# A helical minibinder against an ImmA/IrrE metallo-endopeptidase

A tryptophan on a loop was the landmark of this binding site, its broad ring contacted by both helices of the starting binder. Beyond it lay nonpolar side chains from the target's strands and loops, interspersed with charged ones. The target was an ImmA/IrrE family metallo-endopeptidase from Ruminococcus, and the binder was a 69-residue minibinder.

Target sequence: MDSDAVYRQIRNLIQHWGTNDPLQLAADMGIMLYDCPDFSQLLGMYTCRWRHRIVLMNPNVHENLYRMVLAHEIGHDQLHRHLAGGEGLREFRLFHTSSQTEYEANVWAAHLLIDNGELMELILNGYDAAAAASMLGVDVNLLLIKVQQMQKLGMRLRLPYAPDSTFFRKIRES

Starting binder sequence: NKILKILFNILIALVIAEILVKLAIEEIDKSGDGDEEKKKELEKLLKEIKKKQKKVEKAYEKEKEKAKQ

Modelled complex:
């Protein structure tokens, strides 16, 4: 997966539709969204059937988790639509990345939900990963994926936490 | 088009039912308890759900062609 191309795609998508809200994006992009209160362990599912792009969501979760799962499923719609025939793409846990496909959807969701400038401002103000994730309304693992991707794009980012220091990161780059 | 909307909502309900039955079967397999009678009932139900999906899909496609004129 080309991280730079994915980031540019999402930036252009937000500019075009005027929102990064995954609920509004699903509606704007013609993705059919259904809440399934009978889901228990399953958080969401992306499938293409009958020539329709369909997302089935577990509504029995906190709204922040719902938003992240929906962004993840839209990621599947954008990156993996050809894989969603038949059984579909099921999501039980966002951050147990058992496959490249699930990781890529999380990268897509991270870029959609987390603005580069907003995250950089929080880091510069000294917030650690957990605090920044809380302020942005996302899981800390999604934030860490976002940081990893921003570093791959050439951004110099450091999150303040106890075992990490600026000195050791500079040594690693050599 | 009310009929197309109703038929499609039935298809969605049948997909949800299919998923829930498949998850129940998978849970029996994971547990290793070997409740084979319950599993056989669920597999029969899954076949009936898929059969109904095909019937409703045919009705949906037929109605969709009528709507094109």
């Amino acid at each position: 997966m080309d991280s730079d191309a994915v980031y540019r795609q999402i930036r252009n998508l937000i500019q075009h539709w005027g929102t990064n809200d995954p609920l509004q994006l699903a509606a704007d992009m013609g993705i059919m969204l259904y809440d399934c209160p009978d889901f228990s362990q399953l958080l969401g599912m992306y499938t293409c059937r009958w020539r329709h792009r369909i997302v089935l969501m577990n509504p029995n979760v906190h709204e922040n988790l719902y938003r992240m799962v929906l962004a993840h499923e839209i990621g599947h719609d954008q990156l993996h639509r050809h894989l969603a025939g038949g059984e579909g793409l099921r999501e039980f846990r966002l951050f147990h990345t058992s496959s490249q496909t699930e990781y890529e959807a999380n990268v897509w969701a991270a870029h959609l939900l987390i603005d580069n400038g907003e995250l950089m401002e929080l880091i510069l103000n000294g917030y650690d990963a957990a605090a920044a994730a809380s302020m942005l309304g996302v899981d800390v693992n999604l934030l860490l994926i976002k940081v990893q991707q921003m570093q791959k794009l050439g951004m110099r980012l450091r999150l303040p936490y106890a075992p990490d220091s600026t000195f050791f990161r500079k040594i690693r780059e050599s | 088009n009310k009929i197309l909307k109703i038929l499609f909502n039935i298809l969605i309900a049948l997909v949800i039912a299919e998923i829930l039955v498949k998850l129940a079967i998978e849970e029996i397999d994971k547990s290793g308890d070997g409740d084979e009678e319950k599993k056989k009932e669920l597999e029969k139900l899954l076949k009936e759900i898929k059969k109904k999906q095909k019937k409703v899909e045919k009705a949906y496609e037929k109605e969709k062609e009528k709507a094109k004129q």

All structures and binding outcomes described here were computed predictions rather than measurements. Each variant was made from, and compared with, the working design, meaning the best design up to that point. Substitutions were always in the binder.

## 1. Lys22 to Arg

Lys22, on the binder's first helix, lay against the target's Glu87 and formed a salt bridge with it. Modelled in complex with the target, the Arg variant seemed about the same as a binder. Arginine kept both interactions, suggesting that either positive side chain could serve. The working design stayed unchanged.

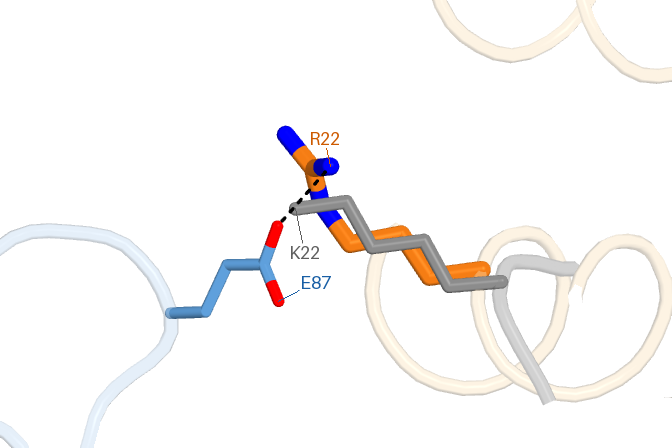
Lys22 to Arg beside the target's Glu87, with the old side chain gray, the new one orange and target residues blue. Dashes in these pictures mark polar contacts in a single prediction; the discussion ignores those that don't recur across predictions.

## 2. Phe8 to Tyr and Leu20 to Ile

On the first helix, Phe8 touched the target's Met32, Trp50 and His52, while Leu20 met its Asp38 and Phe39. With both substituted, the binder was predicted to bind far less readily. The complex could not be modelled reliably, so contacts offered no explanation, and neither substitution could be singled out. Both were dropped.

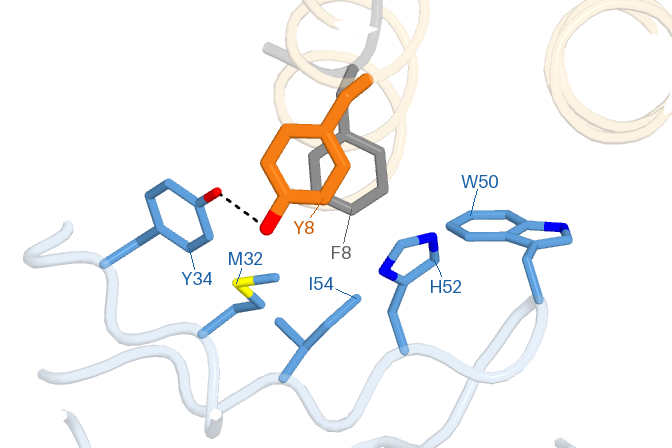
Phe8 to Tyr among the target's Met32, Tyr34, Trp50, His52 and Ile54.

## 3. Leu11 to Ile

Leu11, on the first helix, rested against the target's Trp50. The main finding was that isoleucine greatly weakened the predicted interaction. Ile11 still touched Trp50, but the binder's Phe8 no longer did, and its Lys64 came near the target's similarly charged Arg51. Isoleucine branches at the beta carbon, next to the backbone, which may have disturbed the fit around the ring. Leucine stayed.

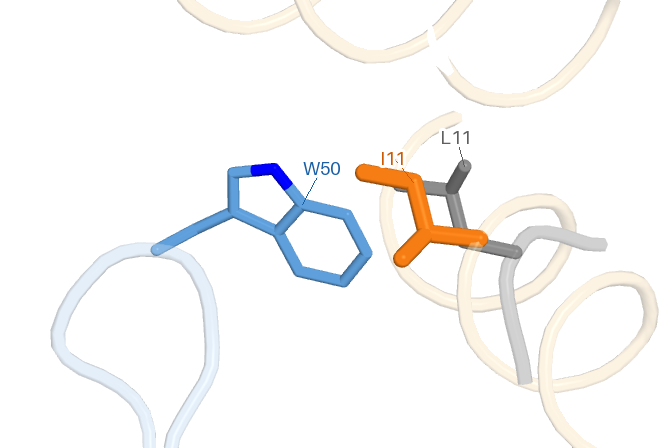
Leu11 to Ile beside the target's Trp50.

## 4. Phe8 to Asn

Asparagine replaced the ring that touched the target's Met32, Trp50 and His52. Predicted binding was diminished in this variant, and it was set aside. Asn8 reached only Met32. Among other shifts, the binder's Val15 lost the target's Arg49, and its Lys22 approached the target's positive Arg90. The short polar side chain may have covered this patch poorly.

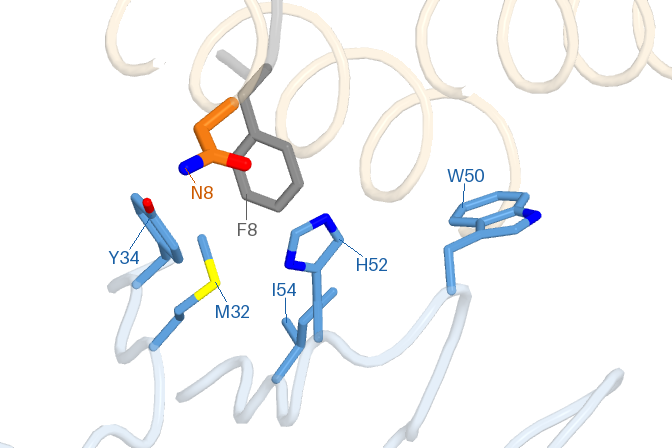
Phe8 to Asn with the target's Met32, Tyr34, Trp50, His52 and Ile54.

## 5. Glu18 to Pro and Glu26 to Val

These first-helix glutamates formed salt bridges with the target's Arg49 and Arg90, respectively. With this pair of substitutions, the binder was expected to bind more loosely. Neither new residue kept a stable target contact. Lost charge pairing was a plausible cause, as was proline's tendency to disrupt helices, but the effects could not be separated. Both glutamates were retained.

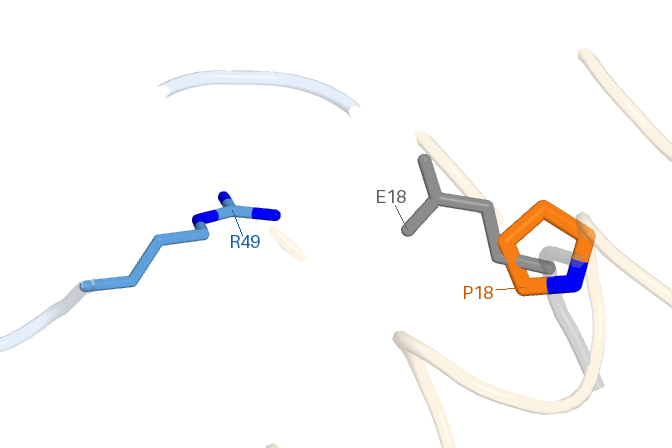
Glu18 to Pro near the target's Arg49.

## 6. Phe8 to Gln

Phe8, neighbor to the target's Met32, Trp50 and His52, next became glutamine. In the modelled complex, this variant seemed to bind about as well as the working design, which stayed in place.

Like asparagine, glutamine touched only Met32. Here, however, the binder's Gln53 and Tyr60 settled against the target's Trp50 and His52, respectively, perhaps compensating. An aromatic ring at position 8 was apparently not essential.

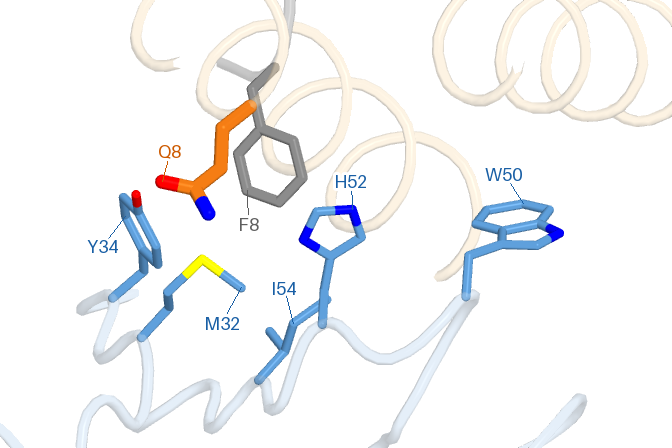
Phe8 to Gln among the target's Met32, Tyr34, Trp50, His52 and Ile54.

## 7. Leu11 to Val and Leu20 to Gln

Leu11 contacted the target's Trp50, and Leu20 its Asp38 and Phe39. After both changes, the binder was computed to bind much less readily, and neither was kept. Val11 still reached Trp50, whereas Gln20 only grazed its partners. Beta branching at position 11, lost nonpolar contact at position 20, or both could have been responsible.

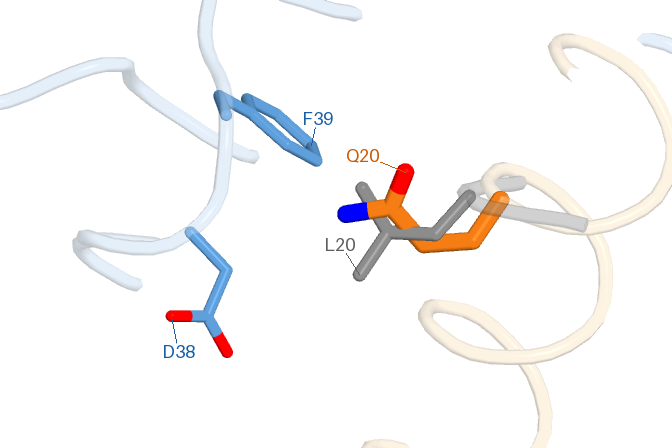
Leu20 to Gln beside the target's Asp38 and Phe39.

## 8. Glu57 to Asp

Glu57, on the second helix, leaned against the target's Trp50. The point to note was that aspartate weakened the predicted interaction. Asp57 still touched Trp50, though the binder's Phe8 lost that contact. Aspartate has the same charge on a shorter stalk and may have offered the ring less nonpolar surface. Glutamate stayed.

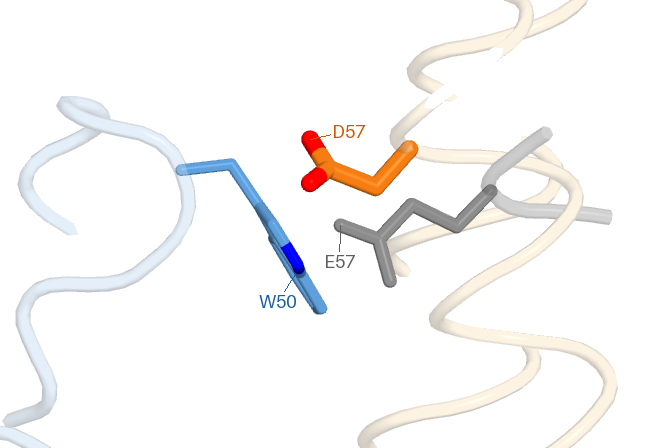
Glu57 to Asp beside the target's Trp50.

## 9. Phe8 to His and Leu20 to Ile

Phe8 sat against the target's Met32, Trp50 and His52, and Leu20 against its Asp38 and Phe39. In the double variant, predicted binding was sharply diminished.

His8 touched Met32 and His52 and made hydrogen bonds to the target's Tyr34 and His52, while Ile20 lost Phe39 and scarcely reached Asp38. The new hydrogen bonds apparently did not offset the losses. Ile20 was a suspect, having also appeared in variant 2, but was never tested alone. Both substitutions were discarded.

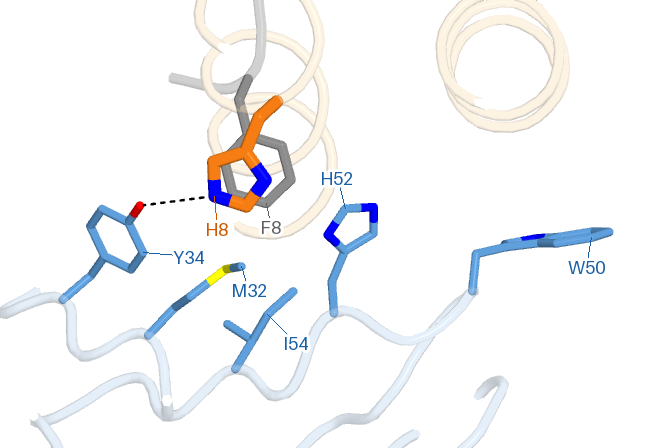
Phe8 to His with the target's Met32, Tyr34, Trp50, His52 and Ile54.

## 10. Leu23 to Asp

Leu23, late in the first helix, nestled against the target's Leu42 and Phe92. Given aspartate instead, the binder was predicted to bind far less readily. Asp23 made no lasting target contact, probably because a short, charged side chain prefers water to these greasy neighbors. Leucine was retained.

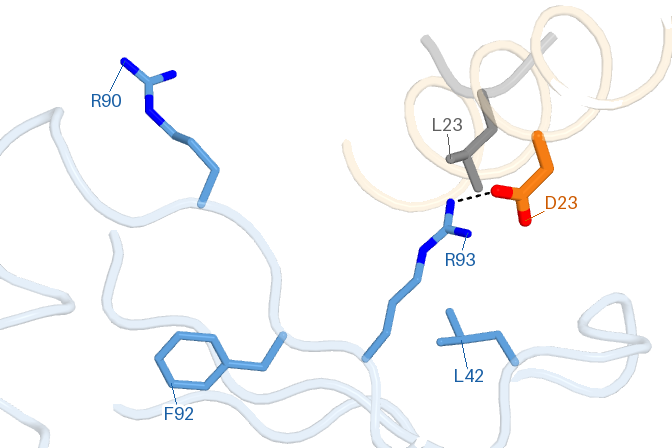
Leu23 to Asp near the target's Leu42, Arg90, Phe92 and Arg93.

## 11. Leu20 to Val

Leu20, which lay across the target's Asp38 and Phe39, was now changed alone. With valine there, the binder was expected to hold the target more loosely. Val20 lost Phe39 and only brushed Asp38, suggesting that leucine's reach and shape mattered. The working design kept leucine.

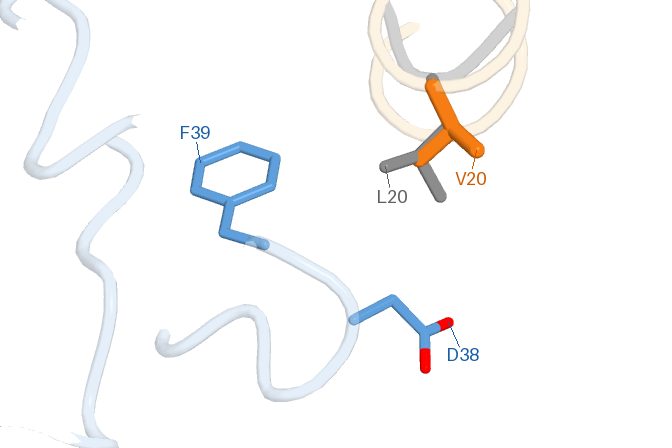
Leu20 to Val beside the target's Asp38 and Phe39.

## 12. Leu11 to Asn and Val15 to Ile

Leu11 touched the target's Trp50, and Val15, a helical turn along, touched its Arg49 and Trp50. Modelled with the target, this variant seemed a weaker binder and was not kept.

The binder shifted on the target. Asn11 touched Trp50 and His52, hydrogen bonding to the latter, and Ile15 met Arg49, His52 and Ile54. The binder's Ile12 and Ile16 traded the target's Ile54 and Cys36 for other partners. The new placement presumably fitted less well, though neither substitution could be blamed alone.

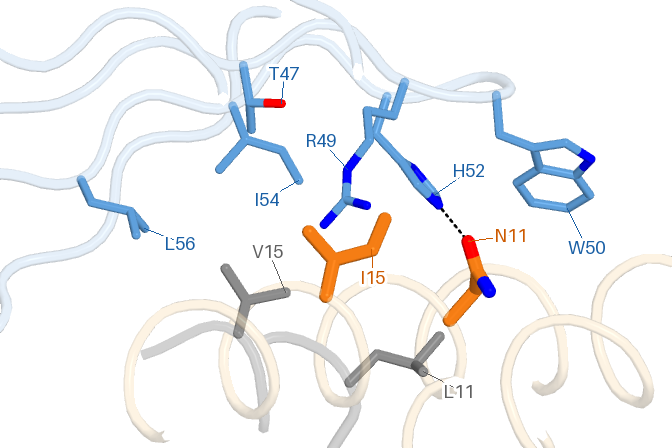
Val15 to Ile and Leu11 to Asn among the target's Thr47, Arg49, Trp50, His52, Ile54 and Leu56.

## 13. Ile19 to Val

Ile19, on the first helix, contacted the target's Phe39 and Met45. The result to remember was that valine strengthened the predicted interaction. Val19 kept both partners, while the binder's Phe8 lost the target's Trp50. These contacts did not explain the gain, although a side chain one carbon smaller may have fitted more comfortably. Val19 entered the working design.

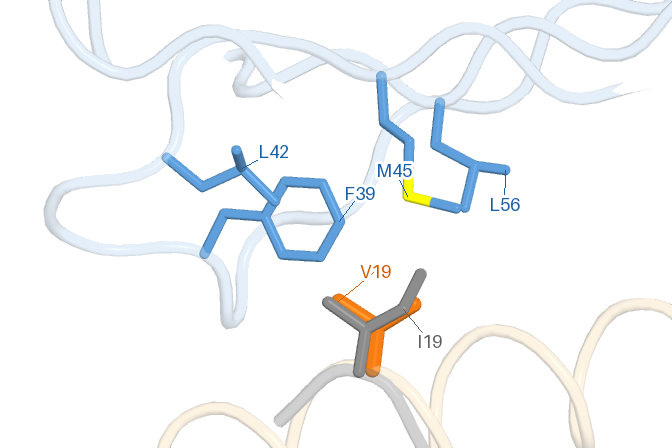
Ile19 to Val with the target's Phe39, Leu42, Met45 and Leu56.

## 14. Val15 to Leu and Lys22 to Glu

Val15 touched the target's Arg49 and Trp50. Lys22 formed a salt bridge with the target's Glu87 but now also lay near its positive Arg49. With both substitutions, predicted binding was greatly enhanced, and both were carried forward.

Leu15 kept valine's partners and also reached the target's Leu56. Glu22 took over the salt bridge to the target's Arg90 from the binder's Glu26, despite sitting near negative Glu87. The binder's Phe8 regained Trp50, and its Val19 touched Arg90. Fuller nonpolar contact and rearranged charge pairing could each have helped, but neither substitution was tested alone.

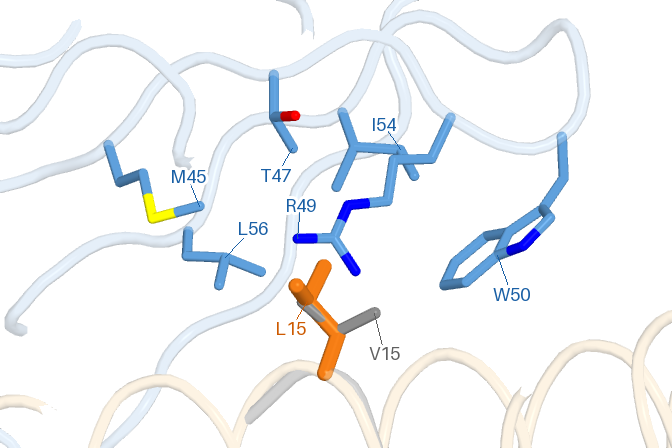
Val15 to Leu among the target's Met45, Thr47, Arg49, Trp50, Ile54 and Leu56.

## 15. Glu57 to Val

Glu57 still rested on the target's Trp50. With valine in its place, the binder was expected to bind much like the working design, so glutamate stayed. Val57 kept the contact, and the binder's Gln53 also met the ring. Together with the aspartate result, this suggested that nonpolar surface mattered more here than negative charge.

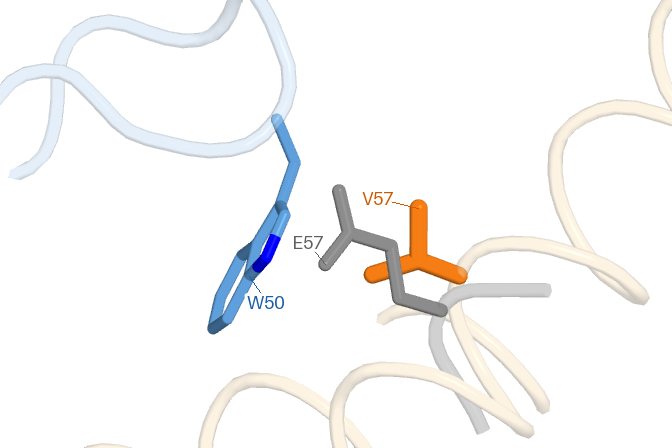
Glu57 to Val beside the target's Trp50.

## 16. Val19 to Ala

Val19 touched the target's Phe39, Met45 and Arg90. The Ala variant appeared a weaker binder in the modelled complex. Ala19 only skimmed those residues, so valine was retained. Position 19 seemed to have a preferred size, with isoleucine perhaps too bulky and alanine too small.

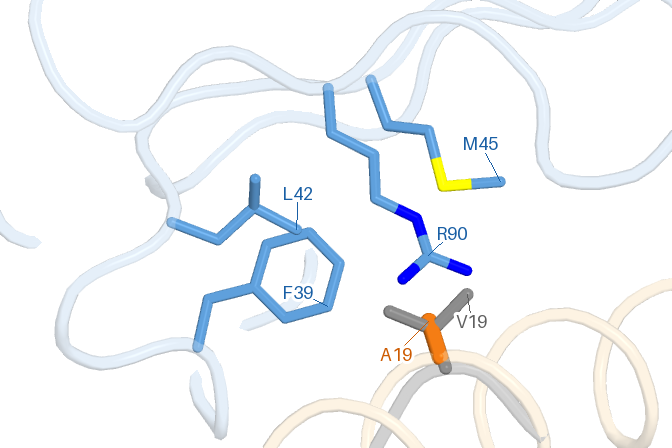
Val19 to Ala with the target's Phe39, Leu42, Met45 and Arg90.

## 17. Ile12 to Pro

Ile12, within the first helix, lay against the target's Tyr34 and Ile54. Carrying proline, the binder was predicted to bind far less readily. Pro12 kept only Tyr34, the binder's Phe8 lost the target's Trp50, and its Tyr60 lost a hydrogen bond to the target's His52. Proline cannot donate a backbone hydrogen bond and probably distorted the helix. Isoleucine stayed.

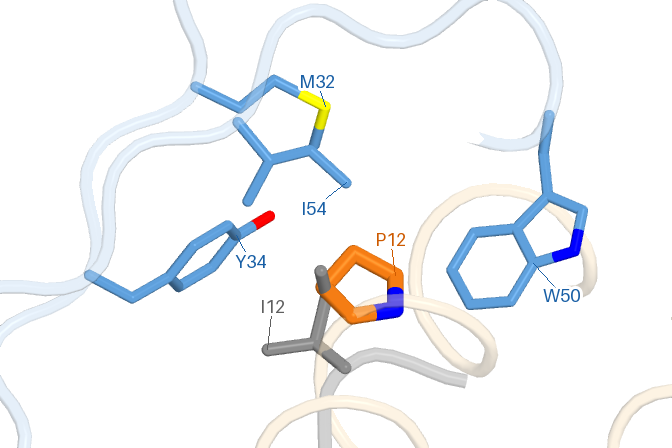
Ile12 to Pro near the target's Met32, Tyr34, Trp50 and Ile54.

## The final design and what the target favored

The best design came from variant 14 and carried Val15 to Leu, Ile19 to Val and Lys22 to Glu. It was predicted to bind far better than the start, and its interface was modelled with confidence.

Final binder sequence: NKILKILFNILIALLIAEVLVELAIEEIDKSGDGDEEKKKELEKLLKEIKKKQKKVEKAYEKEKEKAKQ

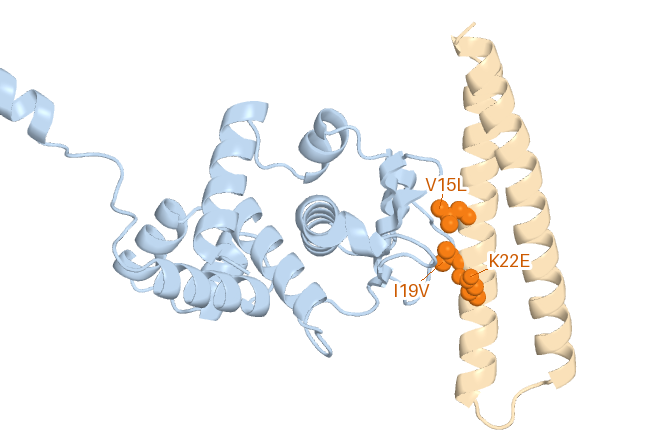
The whole final complex, with the target pale blue, the binder pale orange and side chains differing from the start shown as orange spheres.

The predictions favored an unbroken first helix with a closely fitted nonpolar face. Around the target's Trp50, that meant leucine at binder positions 11 and 15, the latter supported only together with Glu22. The binder's Ile12 covered the target's Tyr34 and Ile54, and its untested Ile16 covered Cys36 and Leu56. Further along, the predictions favored a mid-sized valine at 19 against the target's Phe39 and Met45, leucine at 20 against Asp38 and Phe39, and leucine at 23 against Leu42 and Phe92.

Beside that face, the favored design paired Glu18 and Glu22 with the target's Arg49 and Arg90, and Tyr60 with its His52. Binder positions 8 and 57 allowed some freedom: glutamine could replace phenylalanine and valine could replace glutamate, though the short asparagine and aspartate, respectively, fared worse.

The predictions argued against proline in the contact helix, beta-branched residues at 11 or 20, alanine at 19 and aspartate at 23. Across the nonpolar face, they favored matching each side chain's length and branching to its site, since even closely related residues were not interchangeable.